User: The target is a bacterial PTS EIIA type-2 domain-containing protein.

Target sequence: MIKKSLVAKAISLDLPSDKNEAIKVAIKALTKNLSLEEDEVFEAVMAREKALSTAIGLGVAIPHAKIKSIKKFAYSIFCSEDPINFQAPDKTPVRIIVLLLSPENKMKEHVTLLAEISRRLKFSHVRQAILEAKTPKKVAEAFLQAK

Starting minibinder: DEEELKLFKKELKELFNEDADEYEDPRYKKYLRSKKKKVVKIYEKMSKEEKKKLFSMSKEDRQDYITQLFAKVIFNQ

Backbone model:
């Protein structure tokens, strides 16, 4: 279900504490090698975020959007040294962001991927290992090997 | 109302159908059923205003909203 090649392509310890700026930095990192317009991706993610916050609690948010121009899912895990205010329901500042860009017409796979991401990140030892990881490879290992 | 609840359950089942071929593990199927029941309970506790907003959305936006509720249920154990 979750593909190793799509996890943890970028880690940033310098994510801004401002929600909008943090999302911009994450988008730039995720789309670096994709032929995507960053502004279009940002507008789509912010429109989705404005409709219903994607913060799910315990310091985790999963900002996401459907992108018409892609045929494959693109996602990555980011962590922030400084807490980011996503106005989460448990009021916990966010330190782990999973940015997910989904193709149109693949809603079932989108749903399954969100469920799997959430299932793995509910464990405190997984979140801690991600926050302590120093490389994208260690972030991916912590996330993919979650038990 | 009962028509809205019926539609919500139908869309939740469409999104999280535990009988789909990609779900082979019986423990995972049981897990999905348990989490869907919790999502329905959250819906039942929503205010009339929240339910009205939900059903004024496009089907696609509503399905994403339901997915987010499911993600939050997973997170609360």
């Amino acid at each position: 279900m979750i593909k190793k090649s799509l996890v943890a392509k970028a880690i940033s310890l310098d994510l801004p504490s401002d929600k909008n700026e943090a999302i911009k930095v994450a988008i730039k990192a995720l789309t670096k090698n994709l032929s995507l317009e960053e502004d279009e991706v940002f507008e789509a993610v912010m429109a989705r975020e404005k409709a219903l916050s994607t913060a799910i609690g315990l310091g985790v948010a999963i900002p996401h959007a459907k992108i018409k121009s892609i045929k494959k899912f693109a996602y990555s895990i980011f962590c922030s040294e400084d807490p980011i205010n996503f106005q989460a329901p448990d009021k916990t500042p966010v330190r782990i962001i999973v940015l997910l860009l989904s193709p149109e017409n693949k809603m079932k796979e989108h749903v399954t991927l969100l469920a799997e991401i959430s299932r793995r990140l509910k464990f405190s030892h997984v979140r801690q290992a991600i926050l302590e990881a120093k490389t994208p490879k260690k972030v991916a290992e912590a996330f993919l090997q979650a038990k | 109302d009962e028509e809205e609840l019926k539609l919500f359950k139908k869309e939740l089942k469409e999104l999280f159908n535990e009988d789909a071929d990609e779900y082979e593990d019986p423990r995972y199927k049981k897990y999905l059923r348990s989490k869907k029941k919790k999502v329905v309970k959250i819906y039942e506790k929503m205010s009339k205003e929240e339910k009205k907003k939900l059903f004024s959305m496009s089907k696609e936006d509503r399905q994403d909203y339901i997915t987010q509720l499911f993600a939050k249920v997973i997170f609360n154990q």

All structures and binding outcomes here come from computed models of the complex, not from measurements.

Were the binder to carry L15E, K53Y, Y65M and F75K, how would it fare against the starting design?

Expert: Likely worse. Neither sequence has a reliable predicted placement on the target, so contacts cannot explain the drop, and no single substitution can be blamed. The starting design remains the template on which the next variant is built.

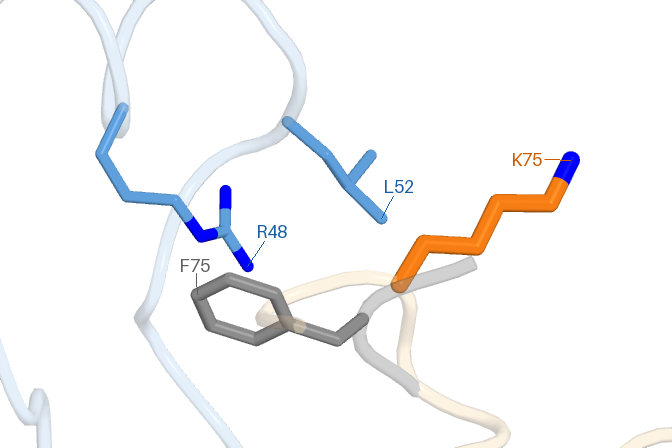
F75K near the target's Arg48 and Leu52, with the old binder laid onto the new pose; the old side chain is gray, the new one orange and target residues blue. Dashes in these pictures mark polar contacts in a single prediction; the discussion ignores those that don't recur across predictions.

User: Briefly: E22D and binding?

Expert: No predicted effect. This shortens a side chain in a binder loop while keeping its negative charge, and the binder's position stays uncertain. The template is unchanged.

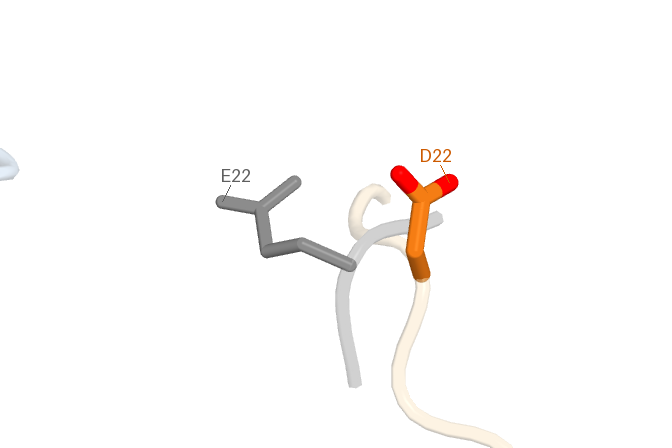
E22D, with the old binder laid onto the new pose and no target residue close enough to draw.

User: Can you tell me whether A71L improves affinity?

Expert: Yes, predicted affinity rises sharply, and the binder now docks convincingly. Leu71, in its fourth helix, rests against the target's Leu114, Ala115 and Ser118, with a backbone hydrogen bond to Ser118. Leucine probably fills space along this target helix that alanine is too small to reach, anchoring the complex. This variant becomes the template.

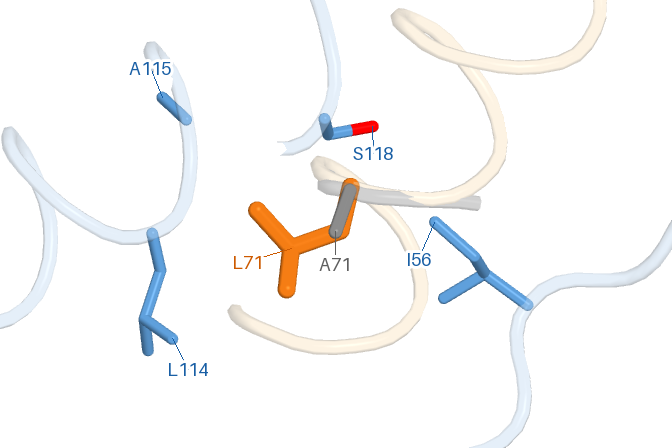
A71L with the target's Ile56, Leu114, Ala115 and Ser118.

User: Evaluate E22R against the new template.

Expert: It probably binds about as well. The binder's Glu22 lies against the target's Lys108 but close to the like-charged Glu109. Arg22 touches the target's Met1 instead, while the binder's Leu15 picks up target Val111. Reversing the charge brings no net benefit, so Glu22 stays.

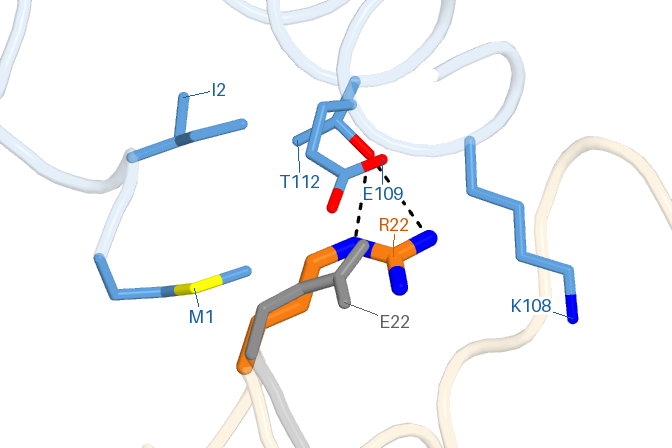
E22R with the target's Met1, Ile2, Lys108, Glu109 and Thr112.

User: Is it correct to say that F16W outperforms the template?

Expert: No, predicted binding is on par. Phe16, in the binder's first helix, sits against the target's Val111, whereas the larger tryptophan only grazes Val111 and Thr112. New contacts from binder Leu15, Asn17 and Tyr28 to target Val111, Lys108 and Arg119, respectively, may offset the looser fit. Phe16 is kept.

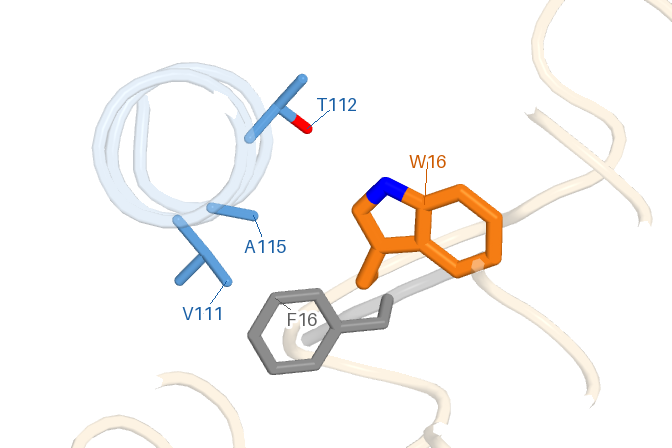
F16W with the target's Val111, Thr112 and Ala115.

User: Does Y28F give better affinity than the template has?

Expert: Yes, better predicted affinity. Tyr28, in the binder's second helix, only skims the target's Thr112, Ala115 and Glu116, while Phe28 settles against Ala115, Glu116 and Arg119. Without a hydroxyl to accommodate, the ring may fit more closely over alanine and the carbon stretches of the charged side chains. Binder Leu15 also gains target Val111, though binder Leu71 loses its packing with Ser118. Y28F joins the template.

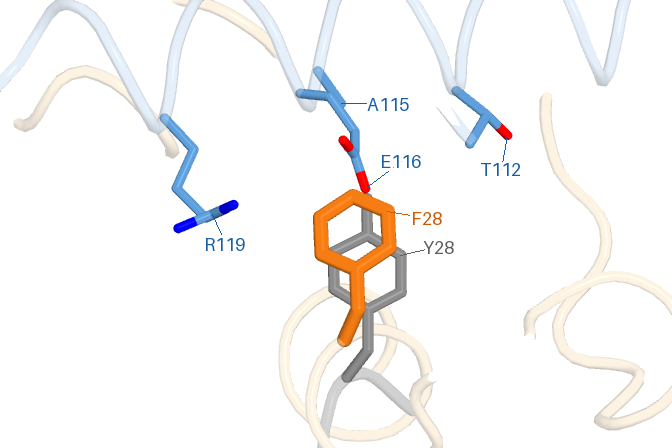
Y28F with the target's Thr112, Ala115, Glu116 and Arg119.

User: Were the binder to carry F75R, how would it fare?

Expert: Likely worse. Phe75, in the binder's fourth helix, nestles among the target's Ile56, Gly57, Leu58, Val60, Ser118, Leu121 and Lys122. With arginine the binder shifts: Arg75 meets the target's Leu52 and Pro89 and hydrogen-bonds to the backbone of Ser53 and Ala55. Binder Leu15 also parts from target Met107 and Val111. The largely hydrophobic pocket appears to reject a charge, and new hydrogen bonds do not compensate. Phe75 stays.

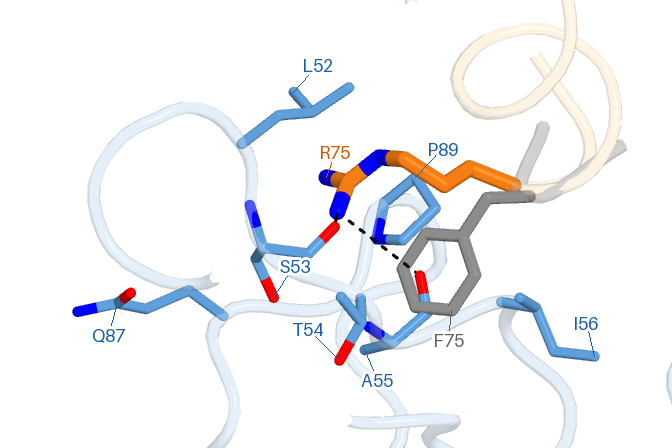
F75R near the target's Leu52, Ser53, Ala55 and Pro89, with the old binder laid onto the new pose.

User: Briefly: Q68T and binding?

Expert: It is predicted to impair it. Gln68, also in the binder's fourth helix, touches the target's Leu52 and hydrogen-bonds to Arg48 and the backbone of Ser53 and Ala55. Threonine keeps Arg48 and Leu52 but loses the backbone bonds, and binder Leu71 slips off target Ala115. Threonine may be too short to reach further along this target loop. The template keeps Gln68.

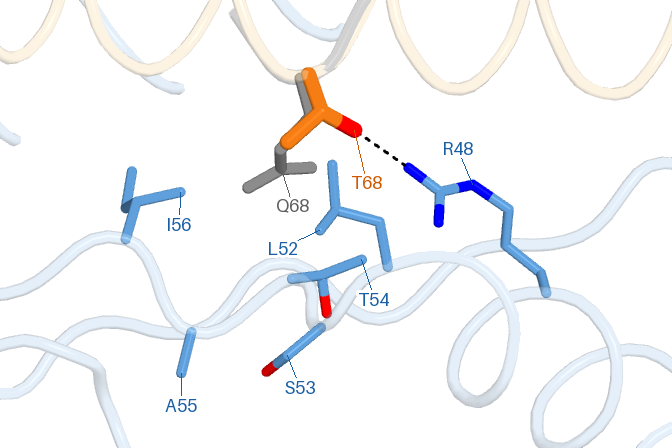
Q68T with the target's Arg48, Leu52, Ser53 and Ala55.

User: Tell me whether E14V, D25E, Y65R and Q68F together improve affinity.

Expert: No, predicted affinity drops steeply. The binder's Phe68 lies along the target's Leu52, Ser53, Thr54 and Ile56 but forfeits glutamine's hydrogen bonds. Binder Arg65 leans on Leu52 more than tyrosine does, Val14 loses a faint touch with target Lys108, and position 25 makes no lasting contact either way. Elsewhere, polar links form to target His64 and Lys66, while packing on Val111 and Glu116 diminishes. The cause cannot be isolated, and none of these substitutions is kept.

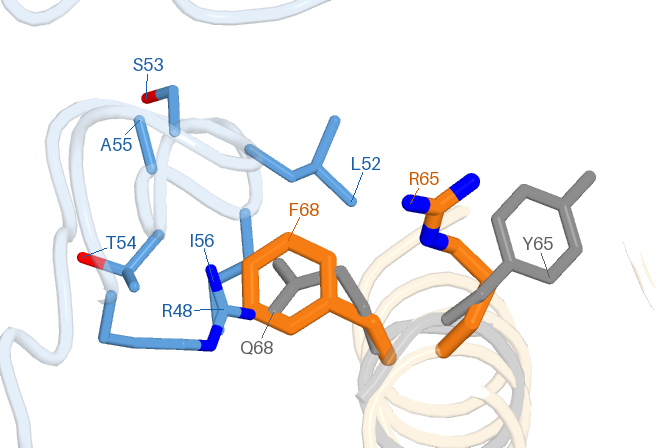
Q68F and Y65R with the target's Arg48, Leu52, Ser53, Thr54 and Ile56.

User: Evaluate how D64Y affects the binder.

Expert: It probably underperforms the template. Asp64, in the binder's fourth helix, forms a salt bridge with the target's Arg48. Tyrosine touches Arg48 and Ala51 but cannot pair with the charge, which plausibly explains the loss. Binder Tyr23 also loses its hydrogen bond to target Thr112, and binder Thr67 its contact with Val111. Asp64 stays.

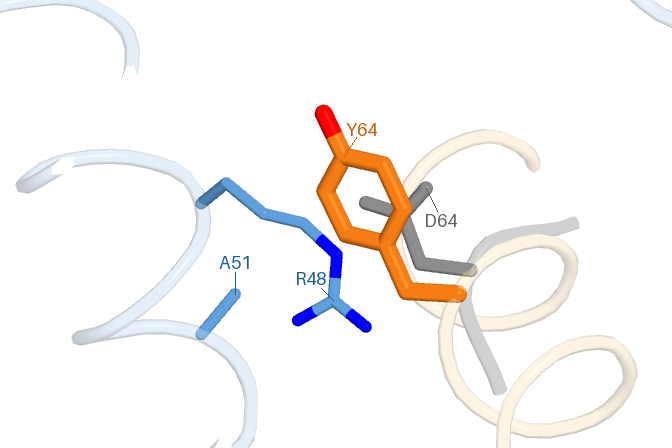
D64Y with the target's Arg48 and Ala51.

User: Would a variant with L15N, L32A, Q63D and F75L outperform the template?

Expert: No, it is predicted to fall far short. The binder's Asn15 only brushes the target's Met107 and Val111, where leucine sits snugly. Binder Leu75 retains part of the pocket but misses target Val60, Ser118 and Leu121. Binder Ala32 loses a marginal contact with target Ala115, and position 63 touches Met107 either way. Thinner hydrophobic packing is a reasonable explanation, though the substitutions cannot be judged separately. The template stands.

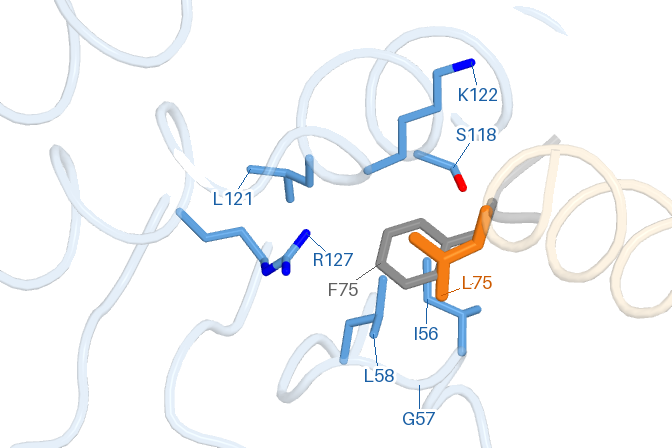
F75L with the target's Ile56, Gly57, Leu58, Ser118, Leu121 and Lys122.

User: Do Y31Q, Q63R, D64L and Q77A give better affinity?

Expert: No, much poorer predicted affinity. The binder's Leu64 gives up the salt bridge to target Arg48, and Gln31 loses tyrosine's contact with target Arg119. Binder Arg63 still meets target Met107, and the terminal residue touches only lightly as either glutamine or alanine. The missing salt bridge echoes D64Y, but its share of this drop is unknown. Nothing is carried forward.

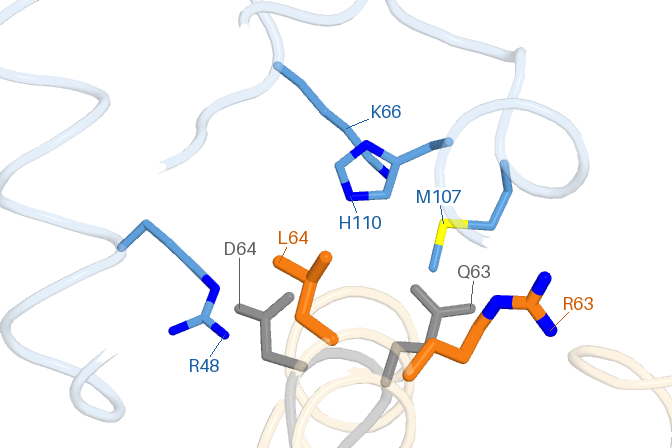
D64L and Q63R with the target's Arg48, Lys66, Met107 and His110.

User: Were the binder to carry E4G, R27D, T67I and Q68M, how would it fare?

Expert: Likely better, and this variant becomes the template. Binder positions 4 and 27 have no persistent target contact before or after. Ile67 offers the target's Val111 a more hydrophobic partner than threonine, and Met68 trades glutamine's hydrogen bonds for packing against target Leu52 and Thr54. Binder Leu71 regains its packing with target Ser118 and Lys72 reaches Ile56, while Phe75 loses Ser118 and Tyr23 its bond to Thr112.

Better nonpolar fit may be responsible, but no single substitution earns the credit. Glutamine's hydrogen bonds are dispensable in this setting, so the trouble with Thr68 may lie in its length or branching.

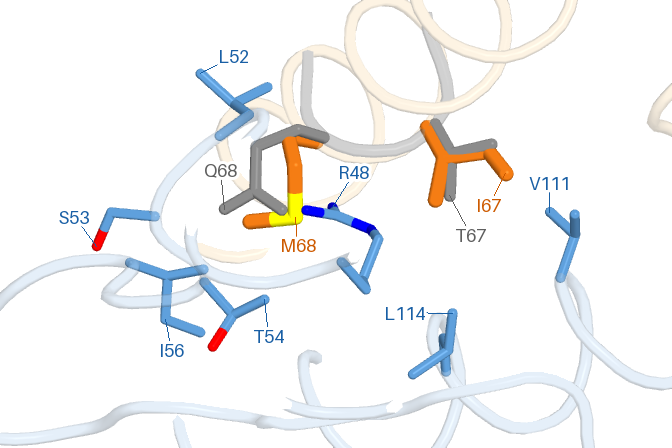
Q68M and T67I with the target's Leu52, Thr54 and Val111.

User: Briefly: F75R on this template?

Expert: Predicted binding is impaired again. The binder shifts, and Arg75 leaves phenylalanine's pocket for the target's Leu52, Ser53, Ile56 and Pro89, bonding to the backbone of Ser53 and Ala55. Binder Asp64 swaps its salt bridge from target Arg48 to Lys66, and binder Tyr31 gains Ala115 and Ser118. The repeated result suggests that the buried ring helps hold the binder in register. Phe75 stays.

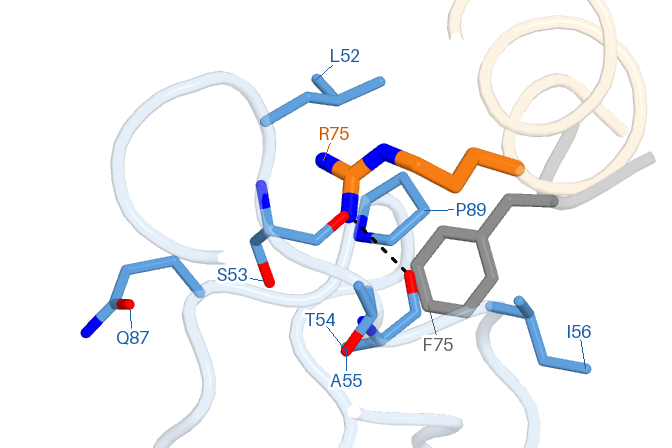
F75R near the target's Leu52, Ser53, Ala55, Ile56 and Pro89, with the old binder laid onto the new pose.

User: Tell me whether E18G improves affinity.

Expert: Yes, predicted affinity improves, though the contacts do not readily explain it. Glu18, in a binder loop, has no stable partner, and Gly18 just grazes the target's Lys108. Binder Phe28 gains target Thr112, while binder Leu15 and Asn17 lose Val111 and Lys108, respectively. Glycine may let the loop bend more comfortably. E18G enters the template.

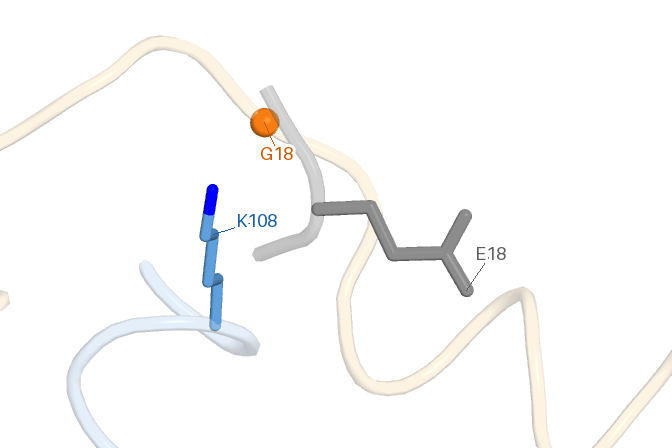
E18G near the target's Lys108, with the old binder laid onto the new pose.

User: Evaluate Q77N against that template.

Expert: It probably matches it. The binder's terminal Gln77 makes a backbone hydrogen bond to the target's Lys122, which asparagine reduces to a light touch. That bond seems to contribute little, perhaps because chain ends are mobile. Gln77 is retained.

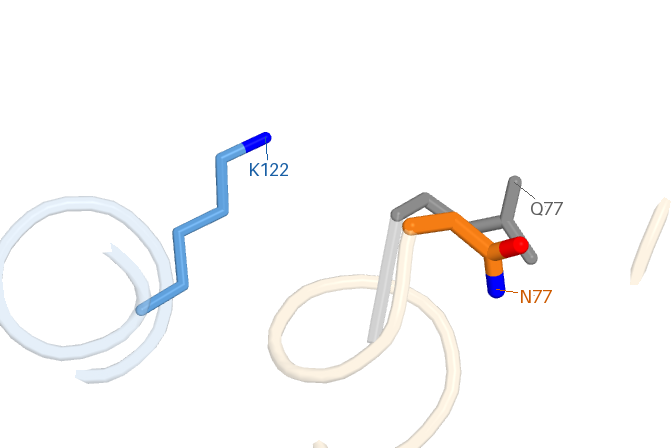
Q77N with the target's Lys122.

User: Is it correct to say that Y31D outperforms the template?

Expert: No, it is predicted to underperform. Tyr31, in the binder's second helix, lies against the target's Arg119 and hydrogen-bonds to Lys122. Aspartate holds neither, and binder Phe28 loses target Thr112. A negative charge might seem suited to these basic residues, but aspartate is probably too short and lacks the ring's packing surface. Tyr31 stays.

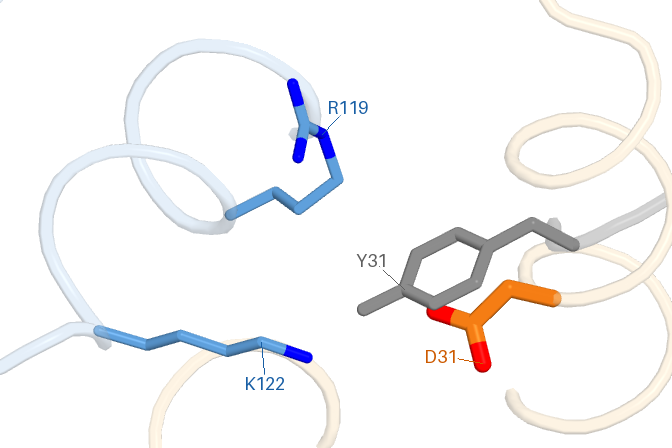
Y31D with the target's Arg119 and Lys122.

User: Which design comes out best, and what does this target want from a binder?

Expert: The best carries E4G, E18G, R27D, Y28F, T67I, Q68M and A71L. It is predicted to bind far better than the starting design, with a confidently modelled interface.

Final sequence: DEEGLKLFKKELKELFNGDADEYEDPDFKKYLRSKKKKVVKIYEKMSKEEKKKLFSMSKEDRQDYIIMLFLKVIFNQ

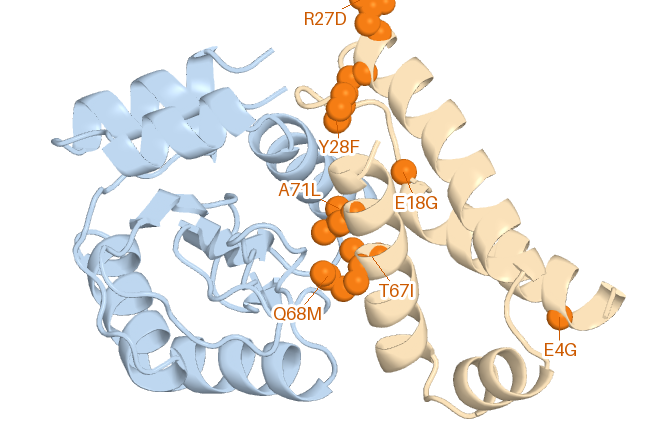
The final complex, with the target pale blue, the binder pale orange and side chains that differ from the start shown as orange spheres.

The predictions favor a hydrophobic face on the binder's fourth helix. Leucine at 71 anchors it against the target's Leu114, Ala115 and Ser118, and phenylalanine at 75 fills the pocket lined by target Ile56, Leu58, Val60 and Leu121. Binder Ile67, Phe70 and Ile74 extend the packing along the target helix, and Met68 covers target Leu52 and Thr54. Support for Ile67 and Met68 comes only from a combined variant, and Phe70 and Ile74 are untested.

Around that core, the models prefer aspartate at binder position 64 to pair with target Arg48, phenylalanine at 28 over target Ala115, and tyrosine at 31 to span target Arg119 and Lys122. They also favor glycine at binder position 18, for unclear reasons, and tolerate the changes tried singly at 16, 22 and 77.

They argue against a positive charge at binder position 75, losing the acid at 64, threonine at 68, and replacing the ring at 31 with a short polar side chain.